Designing a minibinder against Archaeoglobus fulgidus SRP19

The surface this binder covers on the signal recognition particle 19 kDa protein (SRP19) spans one face of a helix, a neighbouring strand and a loop carrying two tryptophans, with charged side chains scattered among them. The binder is a 90-residue helical protein. Nothing here is measured: all structures and outcomes are predictions.

Target sequence: MKECVVWTVNLDSKKSRAEGRRIPRRFAVPNVKLHELVEACKELGLKFRAEEKKYPKSWWEEGGRVVVEKRGTKTKLMIELARKIAEIREQKREQKKDKKKKKK

Starting binder: SMAEELFRRMREEFRKAYEEYPDPHTMRIVGMSAVRDVVKEYIEDLSREDFEELRDLVREFRKEDPELWEKFEENFKEILRGIEEDLAEQ

Each step mutates the template, meaning the best design so far. Residues belong to the binder unless marked as the target's.

1. T26L is predicted to match the template. Thr26, on helix 2, only grazes target Val38 and Phe48, while leucine rests against both. Arg36 gains a salt bridge to target Glu62, but His25 loses its hydrogen bond to the target's Ala50 backbone, as does Ser33 to target Glu62. The gains and losses may cancel, and threonine stays.

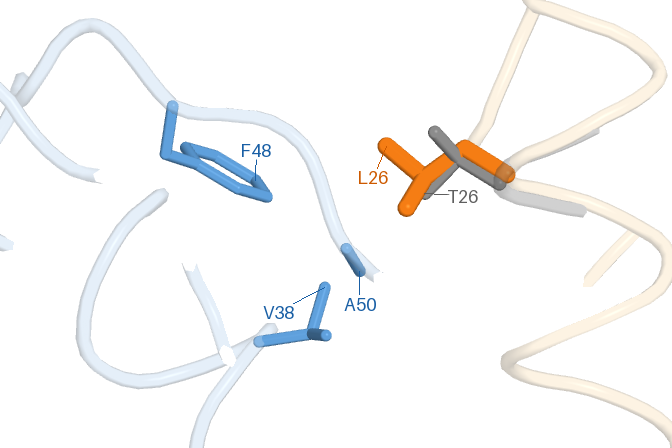
T26L beside target Val38, Phe48 and Ala50, with the old side chain gray, the new one orange and target residues blue. These views use one predicted model apiece and draw its polar contacts as dashes; the text goes by what most predictions agree on, which may be fewer bonds.

2. D37E/E85R/D86E is expected to bind more tightly than the template. On helix 2, Asp37 forms a salt bridge with target Lys33, whereas the longer glutamate hydrogen-bonds to target His35. On helix 4, Glu86 keeps the aspartate's packing against target Trp60 and adds a hydrogen bond to it. Neither residue at position 85 makes a lasting contact. Extra reach may help the acids, but no single mutation can take the credit. All three carry forward.

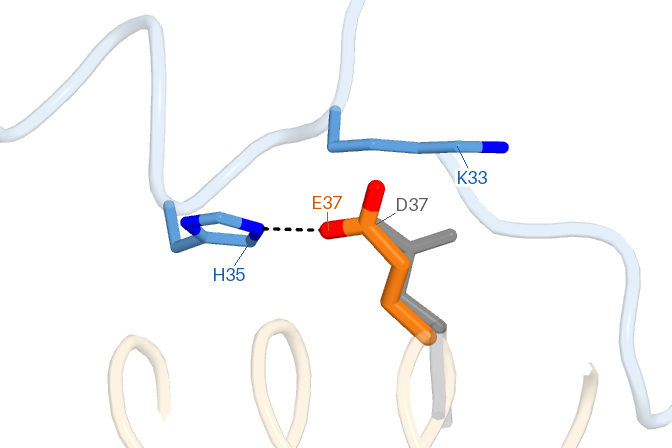
D37E with target Lys33 and His35.

3. Following G82L, the target is predicted to be bound less well. Gly82, on helix 4, just brushes target Trp59 and Trp60. Leucine packs against the former, but Glu86 stops packing against the latter, Ile29 leaves target Glu51, and Ser33 loses its bond to target Glu62. A side chain here plausibly nudges the binder out of position, so glycine stays.

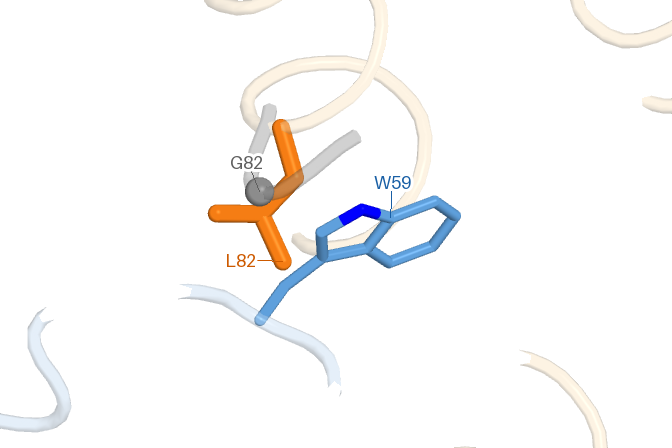
G82L with target Trp59, the old binder overlaid on the new pose.

4. H25Y/R36L/I83Y is a large predicted regression. In the template, His25 bonds to the target's Ala50 backbone, Arg36 pairs with target Glu52 and lies against both loop tryptophans, and Ile83 touches target Trp60. The variant cannot be placed reliably, so its contacts are unknown. Leucine cannot replace arginine's salt bridge, though either bulky tyrosine could also be responsible.

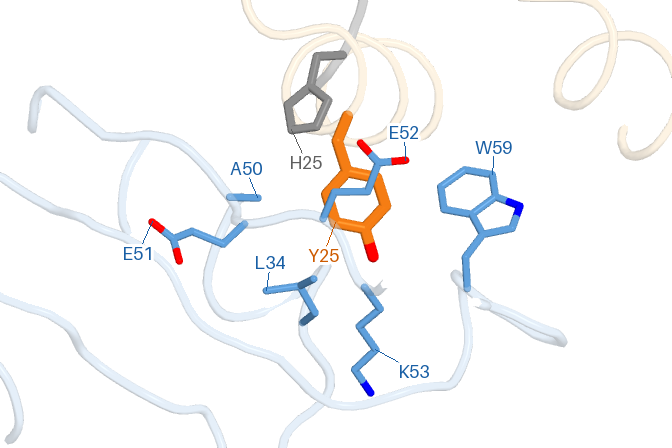
H25Y with target Leu34, Ala50, Glu51, Glu52, Lys53 and Trp59.

5. A34M strengthens predicted binding and joins the template. Alanine and methionine both sit against target His35 from helix 2, and no other contacts change. The longer, flexible side chain may cover more of the histidine ring, but the contacts alone don't explain the gain.

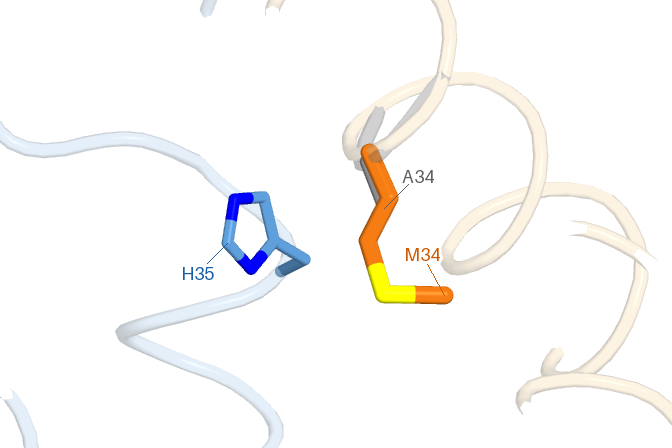
A34M with target His35.

6. With T26L on this template, the modelled interaction is about as strong as before. Leucine turns a glancing approach to target Val38 and Phe48 into real packing, while Val30 and Glu37 gain contacts nearby. Across the interface, Glu78 loses its salt bridge to target Lys54 and approaches the like-charged target Glu52, and Arg36 and Glu86 lose some packing. The local benefit seems to be offset elsewhere, and the template stands.

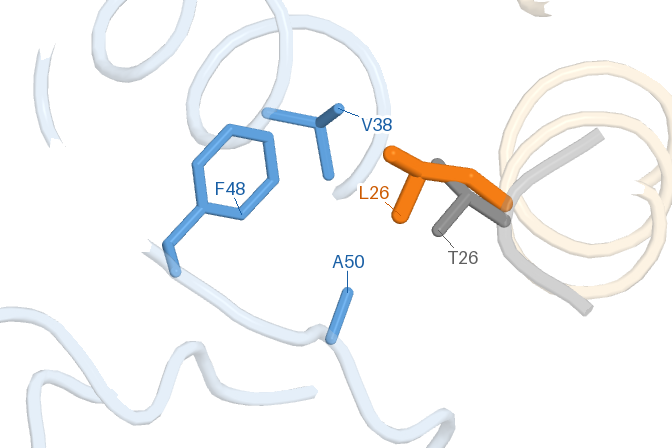
T26L with target Val38, Phe48 and Ala50.

7. S33I/Y42V/I79L is computed to underperform the template by a wide margin. Ser33 nestles against target His35, hydrogen-bonding to its backbone and to target Glu62. Tyr42 has no persistent contact, and Ile79 only skims target Trp59. No dependable bound arrangement emerges. Losing the serine hydroxyl is a reasonable suspect, although the other mutations could disturb the binder's own packing.

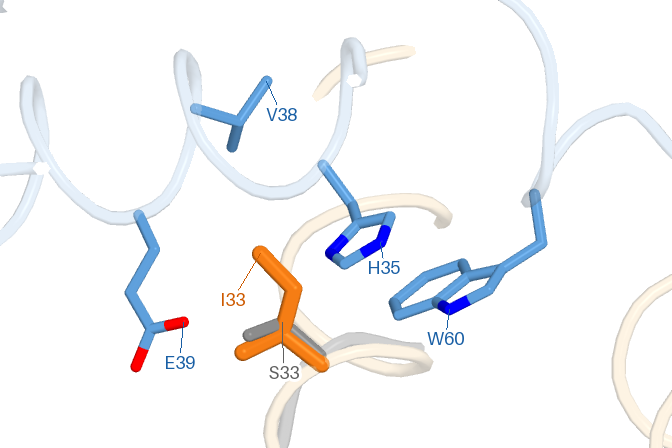
S33I with target His35, Val38, Glu39 and Trp60, the old binder overlaid on the new pose.

8. S33K is expected to bind far more loosely than the template. The model no longer settles on a trustworthy complex, and here one mutation is enough. Serine fits close to the target's His35 backbone while bonding to target Glu62. Lysine is probably too long for that spot, even with an acid nearby to complement its charge.

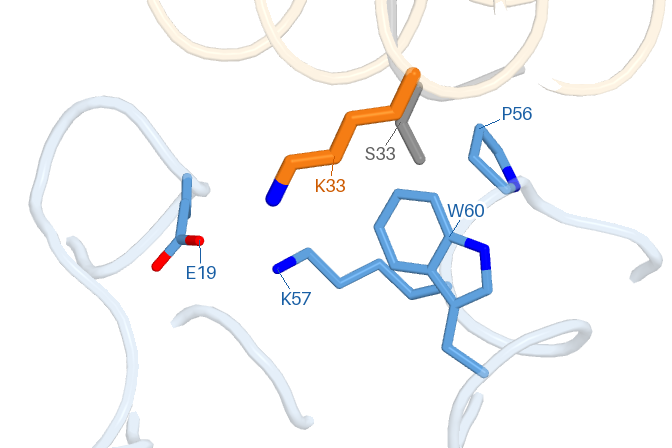
S33K with target Glu19, Pro56, Lys57 and Trp60, the old binder overlaid on the new pose.

9. Following Y21K/E37T/V39F, predicted binding is much worse. Tyr21, in a loop, lies against target Val38 and Lys42. Lysine trades that packing for a salt bridge to target Glu39, while sitting near the positive target Lys42, to which Glu20 loses its salt bridge and backbone hydrogen bond. Thr37 touches target Lys33 but lacks glutamate's bond to target His35. Phe39 reaches target Trp59 and Trp60, where valine meets only the latter. The disruption around target Lys42 may contribute, but this step cannot apportion the loss.

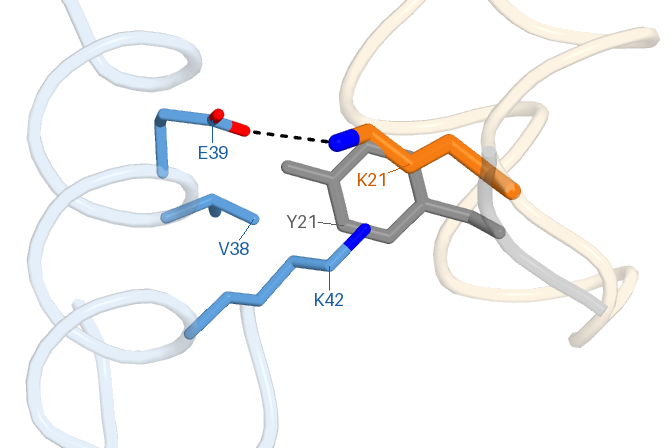
Y21K with target Val38, Glu39 and Lys42.

10. S33I/I43Q/G82L marks a steep computed decline from the template. The mutations remove Ser33's hydroxyl, put a polar amide where Ile43 meets target Trp60, and add bulk where the Gly82 backbone bonds to target Trp59. Any of these could hurt, and the variant's placement is too uncertain to read new contacts from.

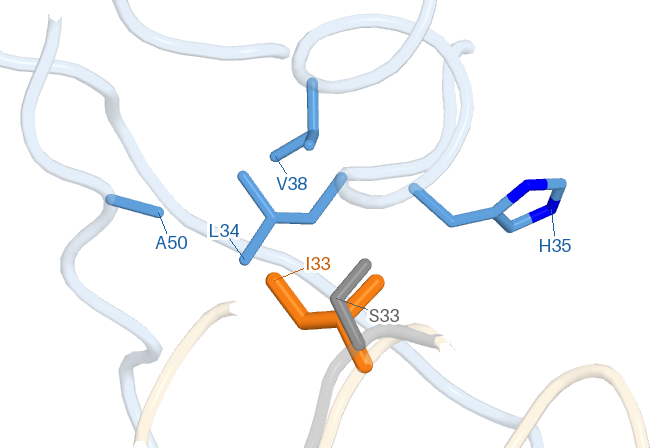
S33I with target Leu34, His35, Val38 and Ala50, the old binder overlaid on the new pose.

11. Y21M/S33Y/R36E greatly weakens predicted binding, leaving no credible docking geometry. Position 21 loses the ring that covers target Val38 and Lys42, while a large ring replaces the small Ser33. Glu36 reverses the charge that pairs with target Glu52. Crowding and repulsion are both plausible, though they are not separated here.

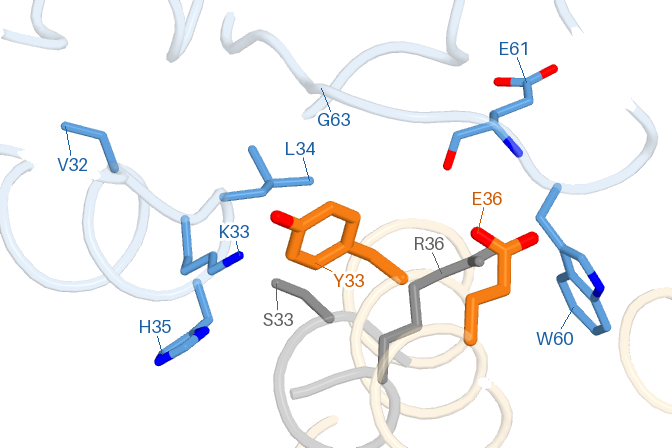
R36E and S33Y with target residues including Lys33, Leu34, His35, Trp60 and Glu61.

12. In the K63E variant, the modelled interaction is strengthened, and the mutation carries forward. Position 63, on helix 3, has no stable target contact with either side chain. Elsewhere, His25, Thr26 and Glu37 gain packing against target Arg49, Phe48 and Lys33 respectively, while Arg36 loses it with target Trp59 and Glu86 with target Trp60. A more negative binder may suit this lysine-rich target at long range, but no direct contact shows that.

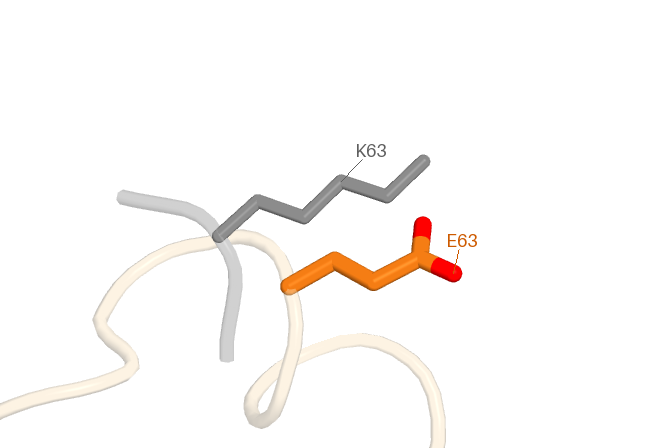
K63E, with no target residue near enough to draw.

13. T26L, on the template containing Glu63, is predicted to underperform it. Thr26 already rests against target Phe48, and leucine adds no new partner. His25 comes away from target Arg49 and Ile29 from target Glu51, while contacts around the target's tryptophans reshuffle. Leucine is neutral in steps 1 and 6, where it adds packing, so here it may shift the interface with little in return. Threonine stays.

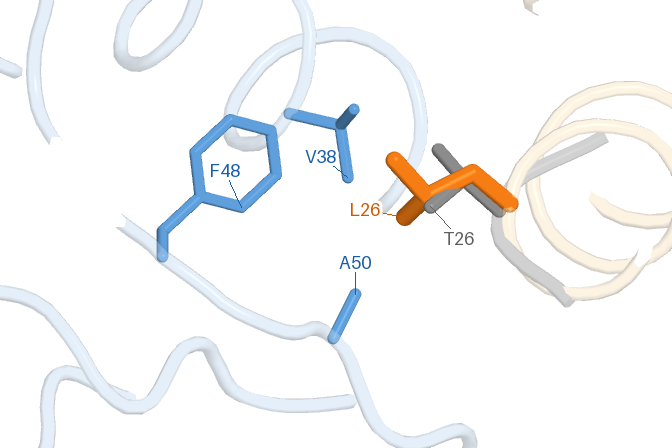
T26L with target Val38, Phe48 and Ala50.

14. V39F is expected to bind more loosely than the template. Val39, on helix 2, now touches target Trp59 and Trp60, whereas phenylalanine keeps only the former, and Ile29 loses target Glu51. The compact side chain appears to fit better beside these rings. This mutation may therefore also account for part of the larger loss in step 9.

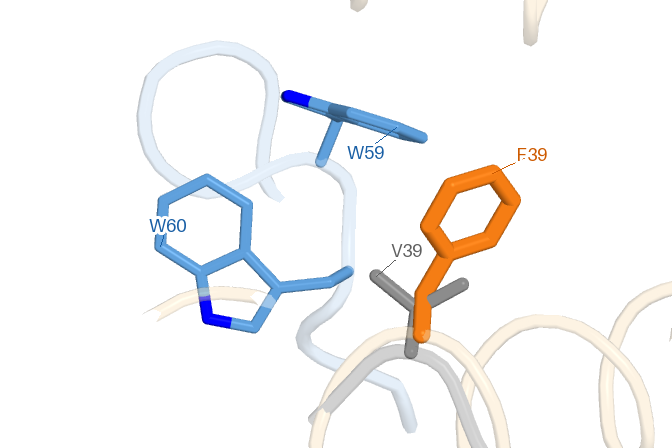
V39F with target Trp59 and Trp60.

15. Following H25Q/S33K/I43D, the target is predicted to be bound far less well, and no reliable complex is found. Glutamine replaces the histidine that engages target Arg49 and Ala50, and aspartate puts a charge where Ile43 lies against target Trp60. S33K causes a large loss alone in step 8, so it could be sufficient here, leaving the other two effects unknown.

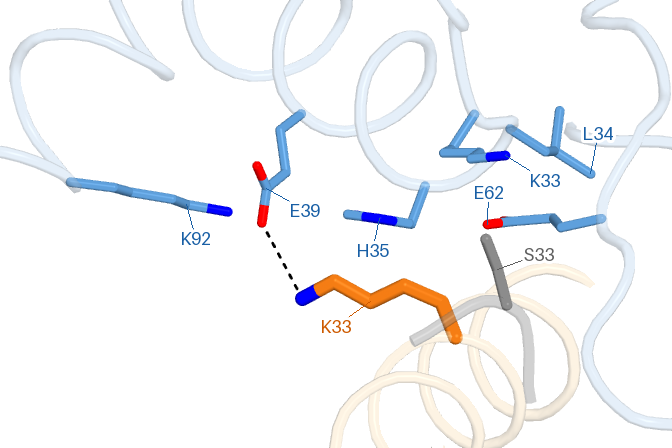
S33K with target Lys33, Leu34, His35, Glu39, Glu62 and Lys92.

The best design is the template from step 12, carrying A34M/D37E/K63E/E85R/D86E. It is predicted to bind far better than the start, with a confidently modelled interface.

Final binder: SMAEELFRRMREEFRKAYEEYPDPHTMRIVGMSMVREVVKEYIEDLSREDFEELRDLVREFREEDPELWEKFEENFKEILRGIERELAEQ

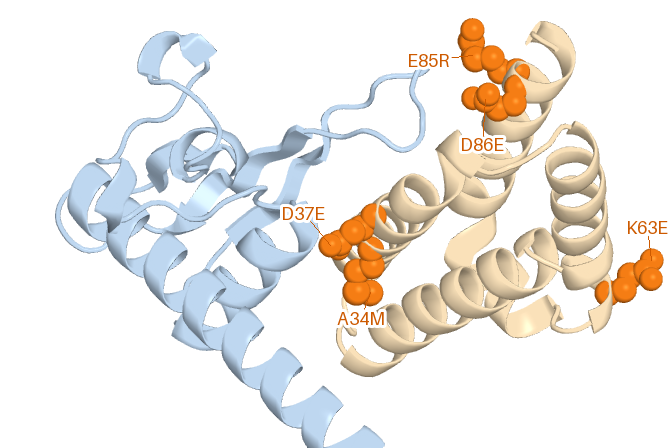
The final complex, with the target pale blue, the binder pale orange and side chains that differ from the start as orange spheres.

The predictions favor an interface carried mainly by helix 2. Around target His35, they prefer a small hydrogen-bonding serine at 33 and methionine at 34, accompanied by Glu37. Along the target's strand, the best design keeps His25 for a backbone hydrogen bond, Thr26 and Ile29 for packing, and Arg36 for a salt bridge to target Glu52. Glu20 and the aromatic Tyr21 hold the edge at target Lys42.

Target Trp59 and Trp60 are met by aliphatic side chains at 39, 43 and 79, with glycine at 82 allowing a close approach. In the final model, Arg85 and Glu86 add hydrogen bonds to that loop, though their benefit is seen only together with Glu37. Away from the interface, glutamate is favored over lysine at 63.

The predictions argue against extra bulk at 33, 39 and 82, and against leucine at 26, which is neutral at best. Replacing Tyr21, His25, Arg36 or Ile43 also looks risky, although that evidence comes only from combined mutations.